Researcher: An arginine stands beside a strip of leucines and isoleucines on the helices of our target, the transcription factor ACEII from the Colletotrichum orbiculare species complex.

The target sequence is MAQLNEALRHLPPVSKLHIAGPEVKRLCSVISTSYSLRQSLETMLAQAQQLVEIYPDTISLAVTHDDVAQYPFELAAHRSAPLDFLLLNQLVSCHYRLYDITELFLFHIHLCFKLSISSNPGEVHQFEIPQLRIGSFTPSPRFSPSIITTVLIDQQSSLASFLASLQIALHGTSGRESQVLTMECDMLKDRAESIAGRLVKFRDASNKSGLVS

The starting 68-residue minibinder is DDDDDDDERFKRKMRYFKIQFKLASLFINQLMFTNGPGNPAVISLYILFLKYFAKKFKNLIKDYIKRK

Predicted starting complex, target first:
Amino acid sequence: MAQLNEALRHLPPVSKLHIAGPEVKRLCSVISTSYSLRQSLETMLAQAQQLVEIYPDTISLAVTHDDVAQYPFELAAHRSAPLDFLLLNQLVSCHYRLYDITELFLFHIHLCFKLSISSNPGEVHQFEIPQLRIGSFTPSPRFSPSIITTVLIDQQSSLASFLASLQIALHGTSGRESQVLTMECDMLKDRAESIAGRLVKFRDASNKSGLVS
Amino acid sequence: DDDDDDDERFKRKMRYFKIQFKLASLFINQLMFTNGPGNPAVISLYILFLKYFAKKFKNLIKDYIKRK
């Protein structure tokens, strides 16, 4: 199971794979025994929100890096401080891992959607969705995928804006660490655009098909 | 004004500590998701991180009180 999950985590986006119907059912079953689709969704929502909340403070702290905060001697803090690349690398690493989790979720959802299309009536694997509430109002379950994916799309839009802010801060810097981090931000931006497109497609498909219960 | 400088320095160190703790917590949660919540290596790392940050927090408080 751990080896299969690791392999699936590195797969290209499912829309670029040709997977036969029997293989779709097998892969969906294997993934479902490894983790809960509901738990995966809840993890993504929580981690994306946490990252959105921490991103601007982390950039601000890294840009105004004060050697006094890390070093007792102010002589080291005299120089025009470079960016705190340790902090920024930690931030970007968490962002990459969020996308690994998000892509695995989208891969699993794609398999479940293909299974629902190719299956006999009544044998559909349904996406298990957390109950949504707006005060005392509980929306119809058929709208939950649209609401949830809209939240995810908004979170990704915020993260993309923070990436742009980080790239601006990096633009005024030089050196190997700055160049590497700029390249990583470009790669995250490309992944963000791909993920956002897949979320929109999933939302539109779930609205038309009633994919979830 | 020395007290004001110490307070501002403490606030910056505490802000840095909070950010590092949040990032480390997010990283650990990501590892639990990909490797399973019961993975012994991930649990050991989580305990090590908790001990590290508890000690770092105690030292921040100790340094602030000592300078006052």
């Amino acid at each position: 199971m751990a080896q299969l999950n690791e392999a699936l985590r590195h797969l290209p986006p499912v829309s670029k794979l040709h997977i036969a119907g029997p293989e779709v059912k097998r892969l969906c079953s294997v993934i479902s025994t490894s983790y809960s689709l509901r738990q995966s969704l809840e993890t993504m929502l929580a981690q994306a929100q946490q990252l959105v909340e921490i991103y601007p403070d982390t950039i601000s702290l890294a840009v105004t890096h004060d050697d006094v905060a890390q070093y007792p001697f102010e002589l080291a803090a005299h120089r025009s401080a470079p960016l705190d690349f340790l902090l920024l690398n930690q931030l970007v690493s968490c962002h990459y891992r969020l996308y690994d989790i998000t892509e695995l979720f989208l891969f699993h959802i794609h398999l479940c959607f293909k299974l629902s299309i190719s299956s006999n009536p009544g044998e559909v694997h349904q996406f298990e969705i957390p109950q949504l509430r707006i005060g005392s109002f509980t929306p119809s379950p058929r709208f939950s995928p649209s609401i949830i994916t809209t939240v995810l799309i908004d979170q990704q839009s915020s993260l993309a804006s923070f990436l742009a802010s980080l790239q601006i801060a990096l633009h005024g810097t030089s050196g190997r660490e700055s160049q590497v981090l700029t390249m990583e931000c470009d790669m995250l931006k490309d992944r963000a655009e791909s993920i956002a497109g897949r979320l929109v497609k999933f939302r539109d498909a779930s609205n038309k098909s009633g994919l979830v219960s | 004004d020395d007290d004001d400088d110490d307070d501002e320095r403490f606030k910056r160190k505490m802000r840095y500590f909070k950010i590092q703790f949040k990032l480390a917590s997010l990283f650990i949660n990501q590892l639990m998701f990909t490797n399973g919540p019961g993975n012994p290596a991930v649990i050991s790392l989580y305990i090590l991180f908790l001990k590290y940050f508890a000690k770092k927090f105690k030292n921040l408080i100790k340094d602030y009180i000592k300078r006052k």

How do we read the variants?

Modeller: All structures and binding outcomes here come from computed predictions of the interface, not measurements. Each variant is compared with the parent, the best design so far.

Researcher: What about I19V/A24M? Binder I19 touches target T58, L61 and L87, while A24 has no steady partner.

Modeller: It outperforms the start in silico and becomes the parent. V19 trades target L87 for I54, and M24 has no steady contact. Valine may fit this hydrophobic patch better, but neither mutation is isolated.

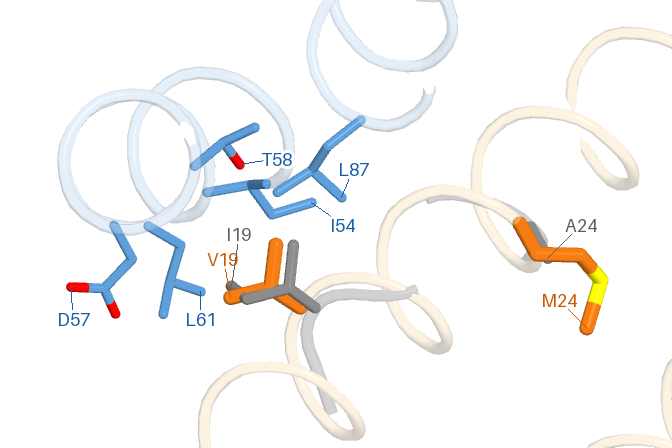
I19V/A24M near target I54, T58, L61 and L87, with old side chains gray, new ones orange and target residues blue. These views use one predicted model apiece and draw its polar contacts as dashes; some don't hold up in repeat predictions, and the text doesn't count them.

Researcher: And R15K/Q30R? R15 forms a salt bridge with target D57, hydrogen-bonds to S60 and touches L61. Q30 hydrogen-bonds to target Q47 and the C94 backbone, and contacts R97 and I101.

Modeller: This underperforms in silico. K15 keeps the salt bridge but loses the S60 bond. R30 gives up glutamine's hydrogen bonds and pairs with target D100, yet brings positive charge beside R97. Either mutation could be responsible.

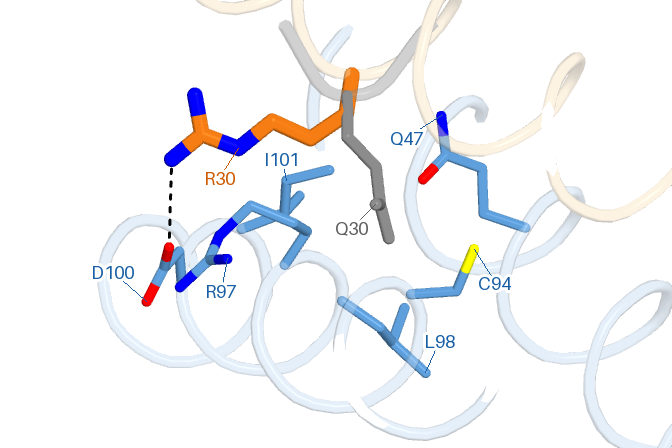
Q30R beside target Q47, R97 and D100.

Researcher: How does R12L/F33S fare? R12 bonds to target D66, T64 and the L61 backbone. F33 rests against target Y35, S40, T43 and I101.

Modeller: It ties in silico, so the parent stays. L12 touches target V68, and S33 hydrogen-bonds to Q47. These new contacts may offset the lost ones.

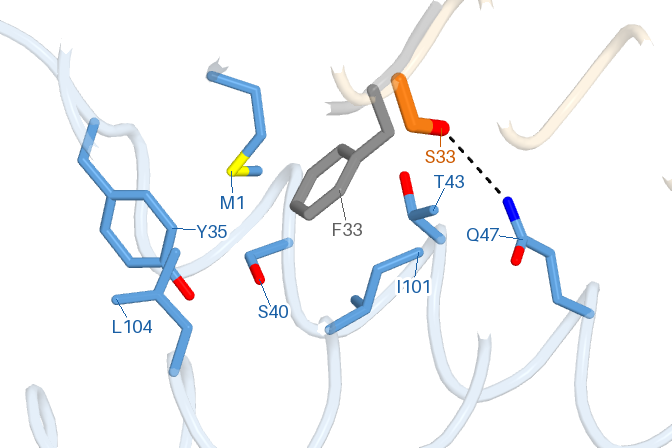
F33S near target Y35, T43, Q47 and I101.

Researcher: What of R15K/Q30E/N35D? R15 and Q30 have the partners just described, and binder N35 grazes target A2 and R97.

Modeller: The parent outperforms it in silico. E30 forms a salt bridge with target R97 and D35 hydrogen-bonds to N5, but the hydrogen bonds from positions 15 and 30 disappear again. Both charges at 30 come with R15K, so the lysine could explain both setbacks.

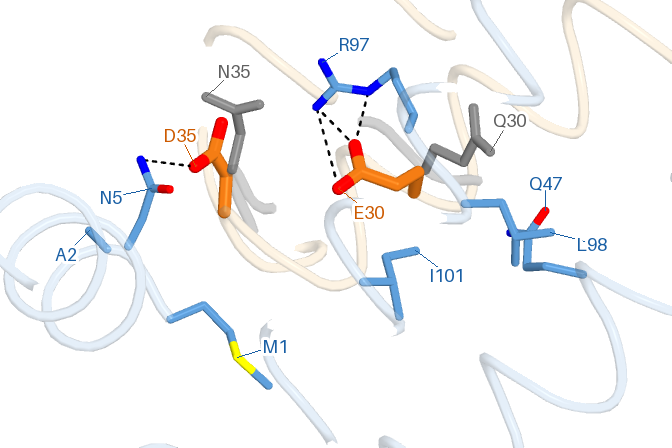
Q30E/N35D near target N5, Q47 and R97.

Researcher: Consider R12D/Y16W/L23P. R12 pairs with target D66, Y16 hydrogen-bonds to D84 and touches L61 and L87, and L23 contacts I54 and L91.

Modeller: It underperforms severely in silico, and its placement is unreliable. Proline probably disrupts the binding helix, though aspartate near target D66 or tryptophan's bulk could contribute.

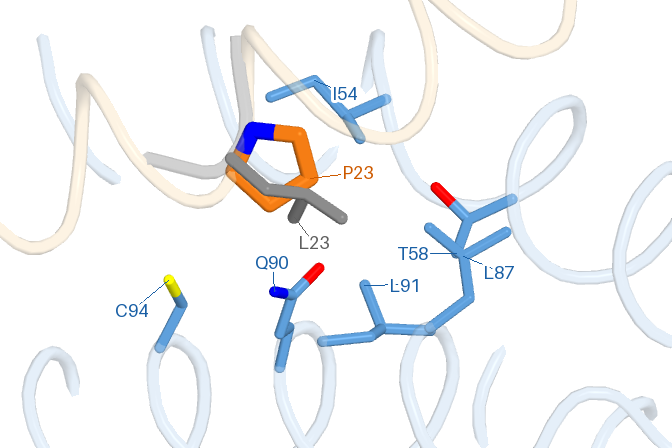
L23P overlaid on the parent's pose, near target I54, L87 and L91.

Researcher: And R12F/Y16E/F33H? That replaces the binder's partners for target D66, D84 and the T43 patch.

Modeller: In silico, it underperforms by a wide margin. F12 touches target L61, and H33 retains most of phenylalanine's contacts. E16 is the likeliest cause, since it removes tyrosine's packing and hydrogen bond and faces the like charge of target D84.

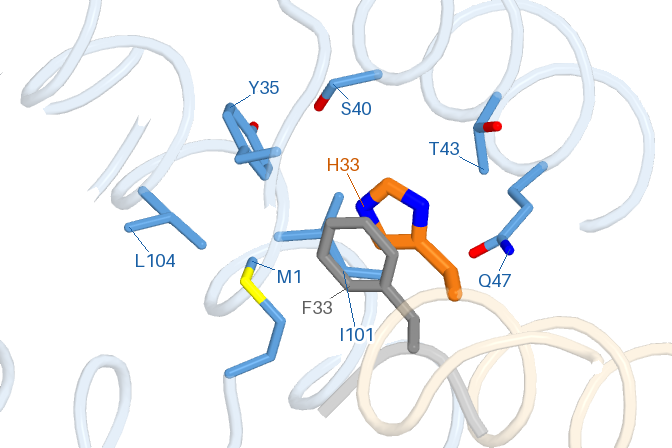
F33H beside target S40, T43 and I101.

Researcher: What happens with Q30A/N35Y? Q30 bonds to target Q47 and C94, while N35 only brushes A2 and R97.

Modeller: This pair outperforms the parent in silico and is carried forward. A30 touches target R97, and binder Y35 meets N5. Binder Q20 now hydrogen-bonds to target Q90, and the L26 backbone to Q47. Alanine may let the helix settle differently, although the tyrosine could equally explain the gain.

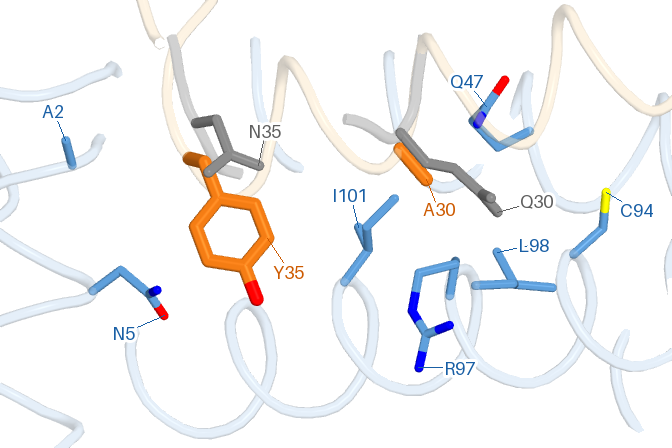
Q30A/N35Y near target N5, Q47 and R97.

Researcher: Does D5E/N59R matter? Neither binder residue has a steady target contact.

Modeller: The result is level in silico, and neither is kept. E5 and R59 also find no lasting partner, which probably explains it.

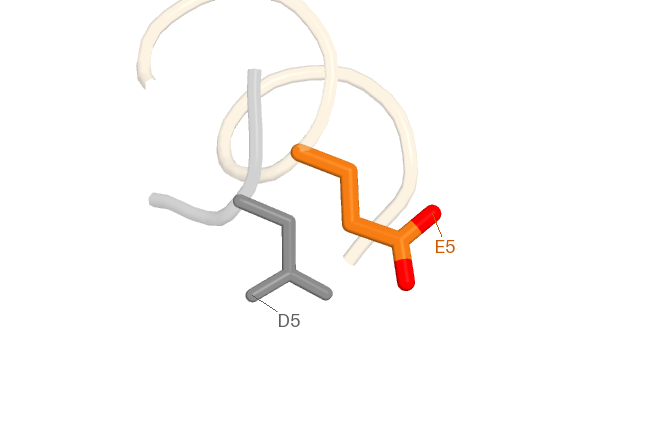
D5E, with no target residue close enough to draw.

Researcher: How about F27L/Y35F? F27 lies against target S93 and R97, and binder Y35 against N5.

Modeller: It matches the parent in silico, without replacing it. L27 keeps the same partners, suggesting that a ring is unnecessary there. F35 only skims target R9, and the binder's L26 backbone bond is lost at no evident net cost.

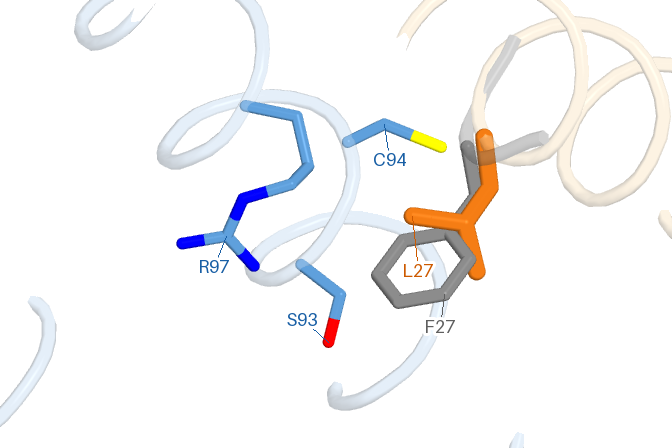
F27L beside target S93, C94 and R97.

Researcher: And V19R/L23E? V19 contacts target I54, T58 and L61, while L23 now meets L87, L91 and C94.

Modeller: That underperforms drastically in silico, with no dependable binding pose. Both mutations put charges against a largely hydrophobic surface, where shedding water would probably be costly.

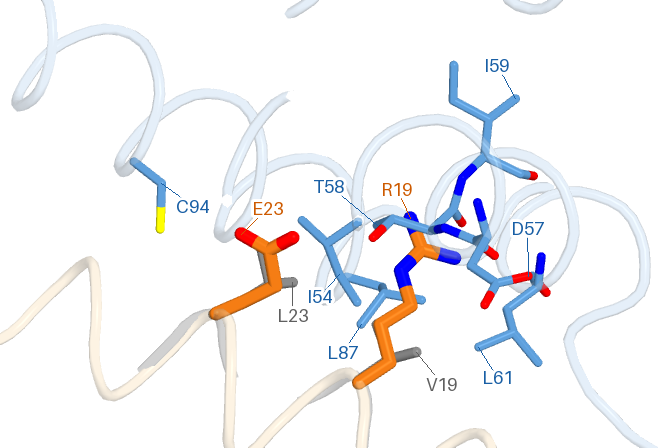
V19R/L23E overlaid on the parent's pose, near target I54, L61, L87 and C94.

Researcher: What about K13N/T34L/L60I? K13 grazes target D67, T34 lightly touches M1, N5 and I101, and binder L60 has no steady partner.

Modeller: It outperforms the parent in silico, and all three mutations are kept. L34 nestles against target D100 and I101, while its backbone hydrogen-bonds to target N5 and Y35. N13 and I60 have no steady contacts, so leucine's larger nonpolar surface is the likeliest, though unisolated, explanation.

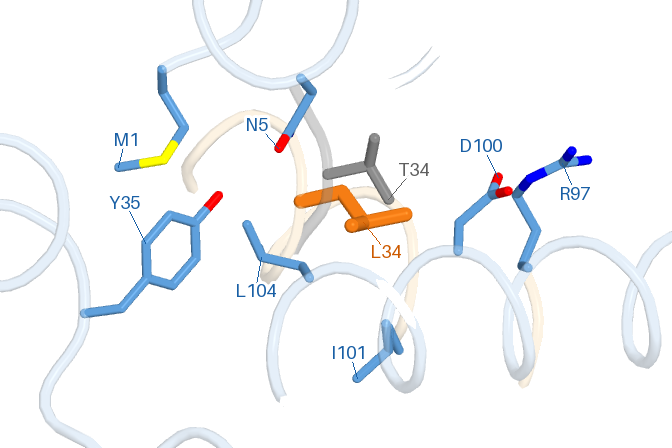
T34L near target N5, Y35, D100 and I101.

Researcher: Take D1S/F27E/F33S. D1 has no steady partner, F27 touches target S93 and R97, and F33 covers the patch around T43 and I101.

Modeller: In silico it is a draw, and the parent remains. S1 stays unengaged and S33 just reaches target T43. E27 forms a salt bridge with target R97 and hydrogen-bonds to S93 and the C94 backbone, perhaps compensating for the lost rings.

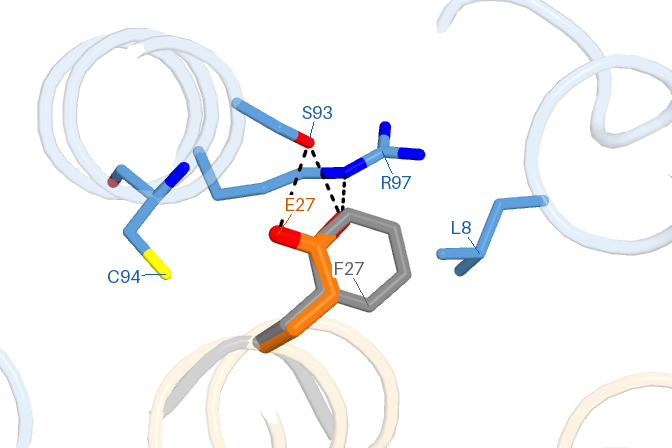
F27E near target S93, C94 and R97, with the old binder overlaid on the new pose.

Researcher: And F49Y/N59R? Both are on the binder's second helix, without steady target contacts.

Modeller: Performance is about unchanged in silico, so neither is retained. The pose shifts, but Y49 stays unengaged and R59 merely brushes target P72, probably too little to matter.

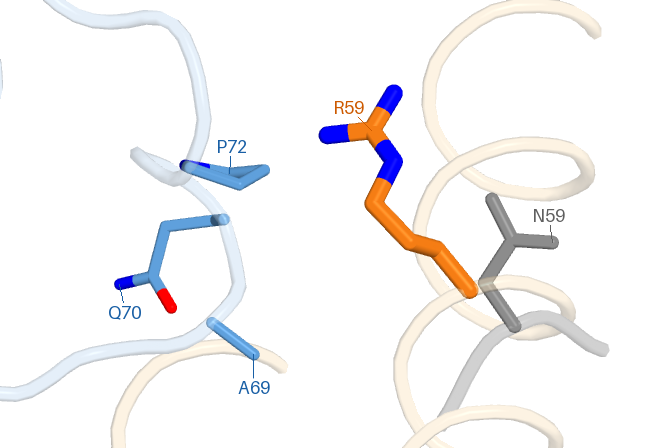
N59R near target A69, Q70 and P72.

Researcher: What does K56L/N59R do? Binder K56 likewise has no steady partner on the target.

Modeller: It keeps pace with the parent in silico and is not adopted. L56 reaches target F73 and R59 meets P72, but these peripheral contacts bring no clear predicted benefit.

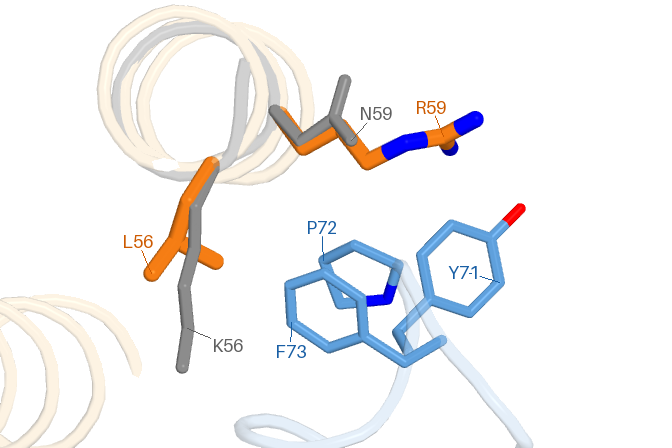
K56L/N59R near target Y71, P72 and F73, with the old binder overlaid on the new pose.

Researcher: And R9K/R12L? Binder R9 grazes target Q70, and R12 now only skims D66 and Q70.

Modeller: The two designs are comparable in silico, so the parent stands. K9 has no steady contact, and L12 brushes target L61. As with the earlier R12L, the arginine appears dispensable.

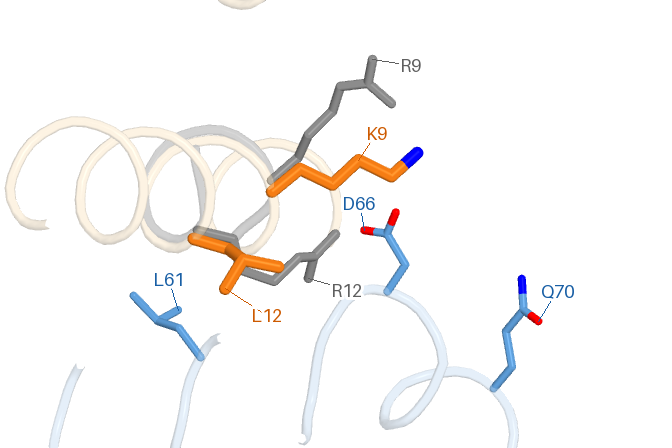
R9K/R12L near target L61, D66 and Q70.

Researcher: Which design is best overall?

Modeller: The one carrying K13N/I19V/A24M/Q30A/T34L/N35Y/L60I. It far outperforms the start in silico, with a confidently predicted interface.

Its sequence is DDDDDDDERFKRNMRYFKVQFKLMSLFINALMFLYGPGNPAVISLYILFLKYFAKKFKNIIKDYIKRK

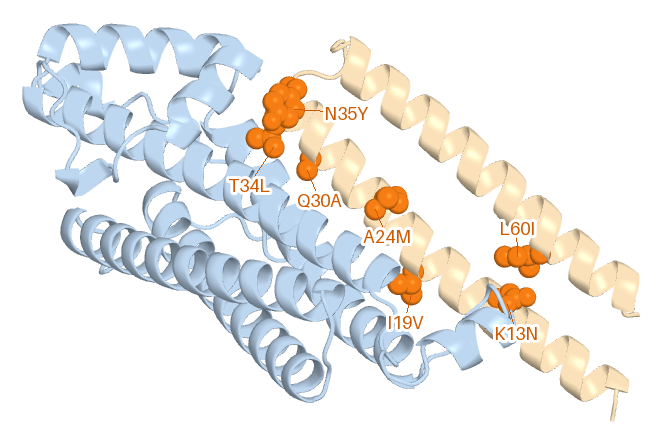
The final complex, with the target pale blue, the binder pale orange and side chains that differ from the start as orange spheres.

Researcher: What does this target want from a binder?

Modeller: The predictions favor an unbroken helix with a hydrophobic face. Binder V19, L23 and L26 cover the strip of target I54, L61, L87, L91, C94 and L51, and L34 extends the packing to I101. Alongside them, binder R15, Y16 and Q20 hydrogen-bond to target S60, D84 and Q90.

Near target R97, they favor a small alanine at binder position 30, paired with tyrosine at 35. Position 27 accepts phenylalanine, leucine or glutamate in the combinations tried, and positions 12 and 33 also tolerate change.

They argue against proline in the helix, charges at 19 and 23, and an acid at 16, with weaker evidence against lysine at 15 or charges at 30. All of these appear in combined mutations, so the individual blame remains an inference.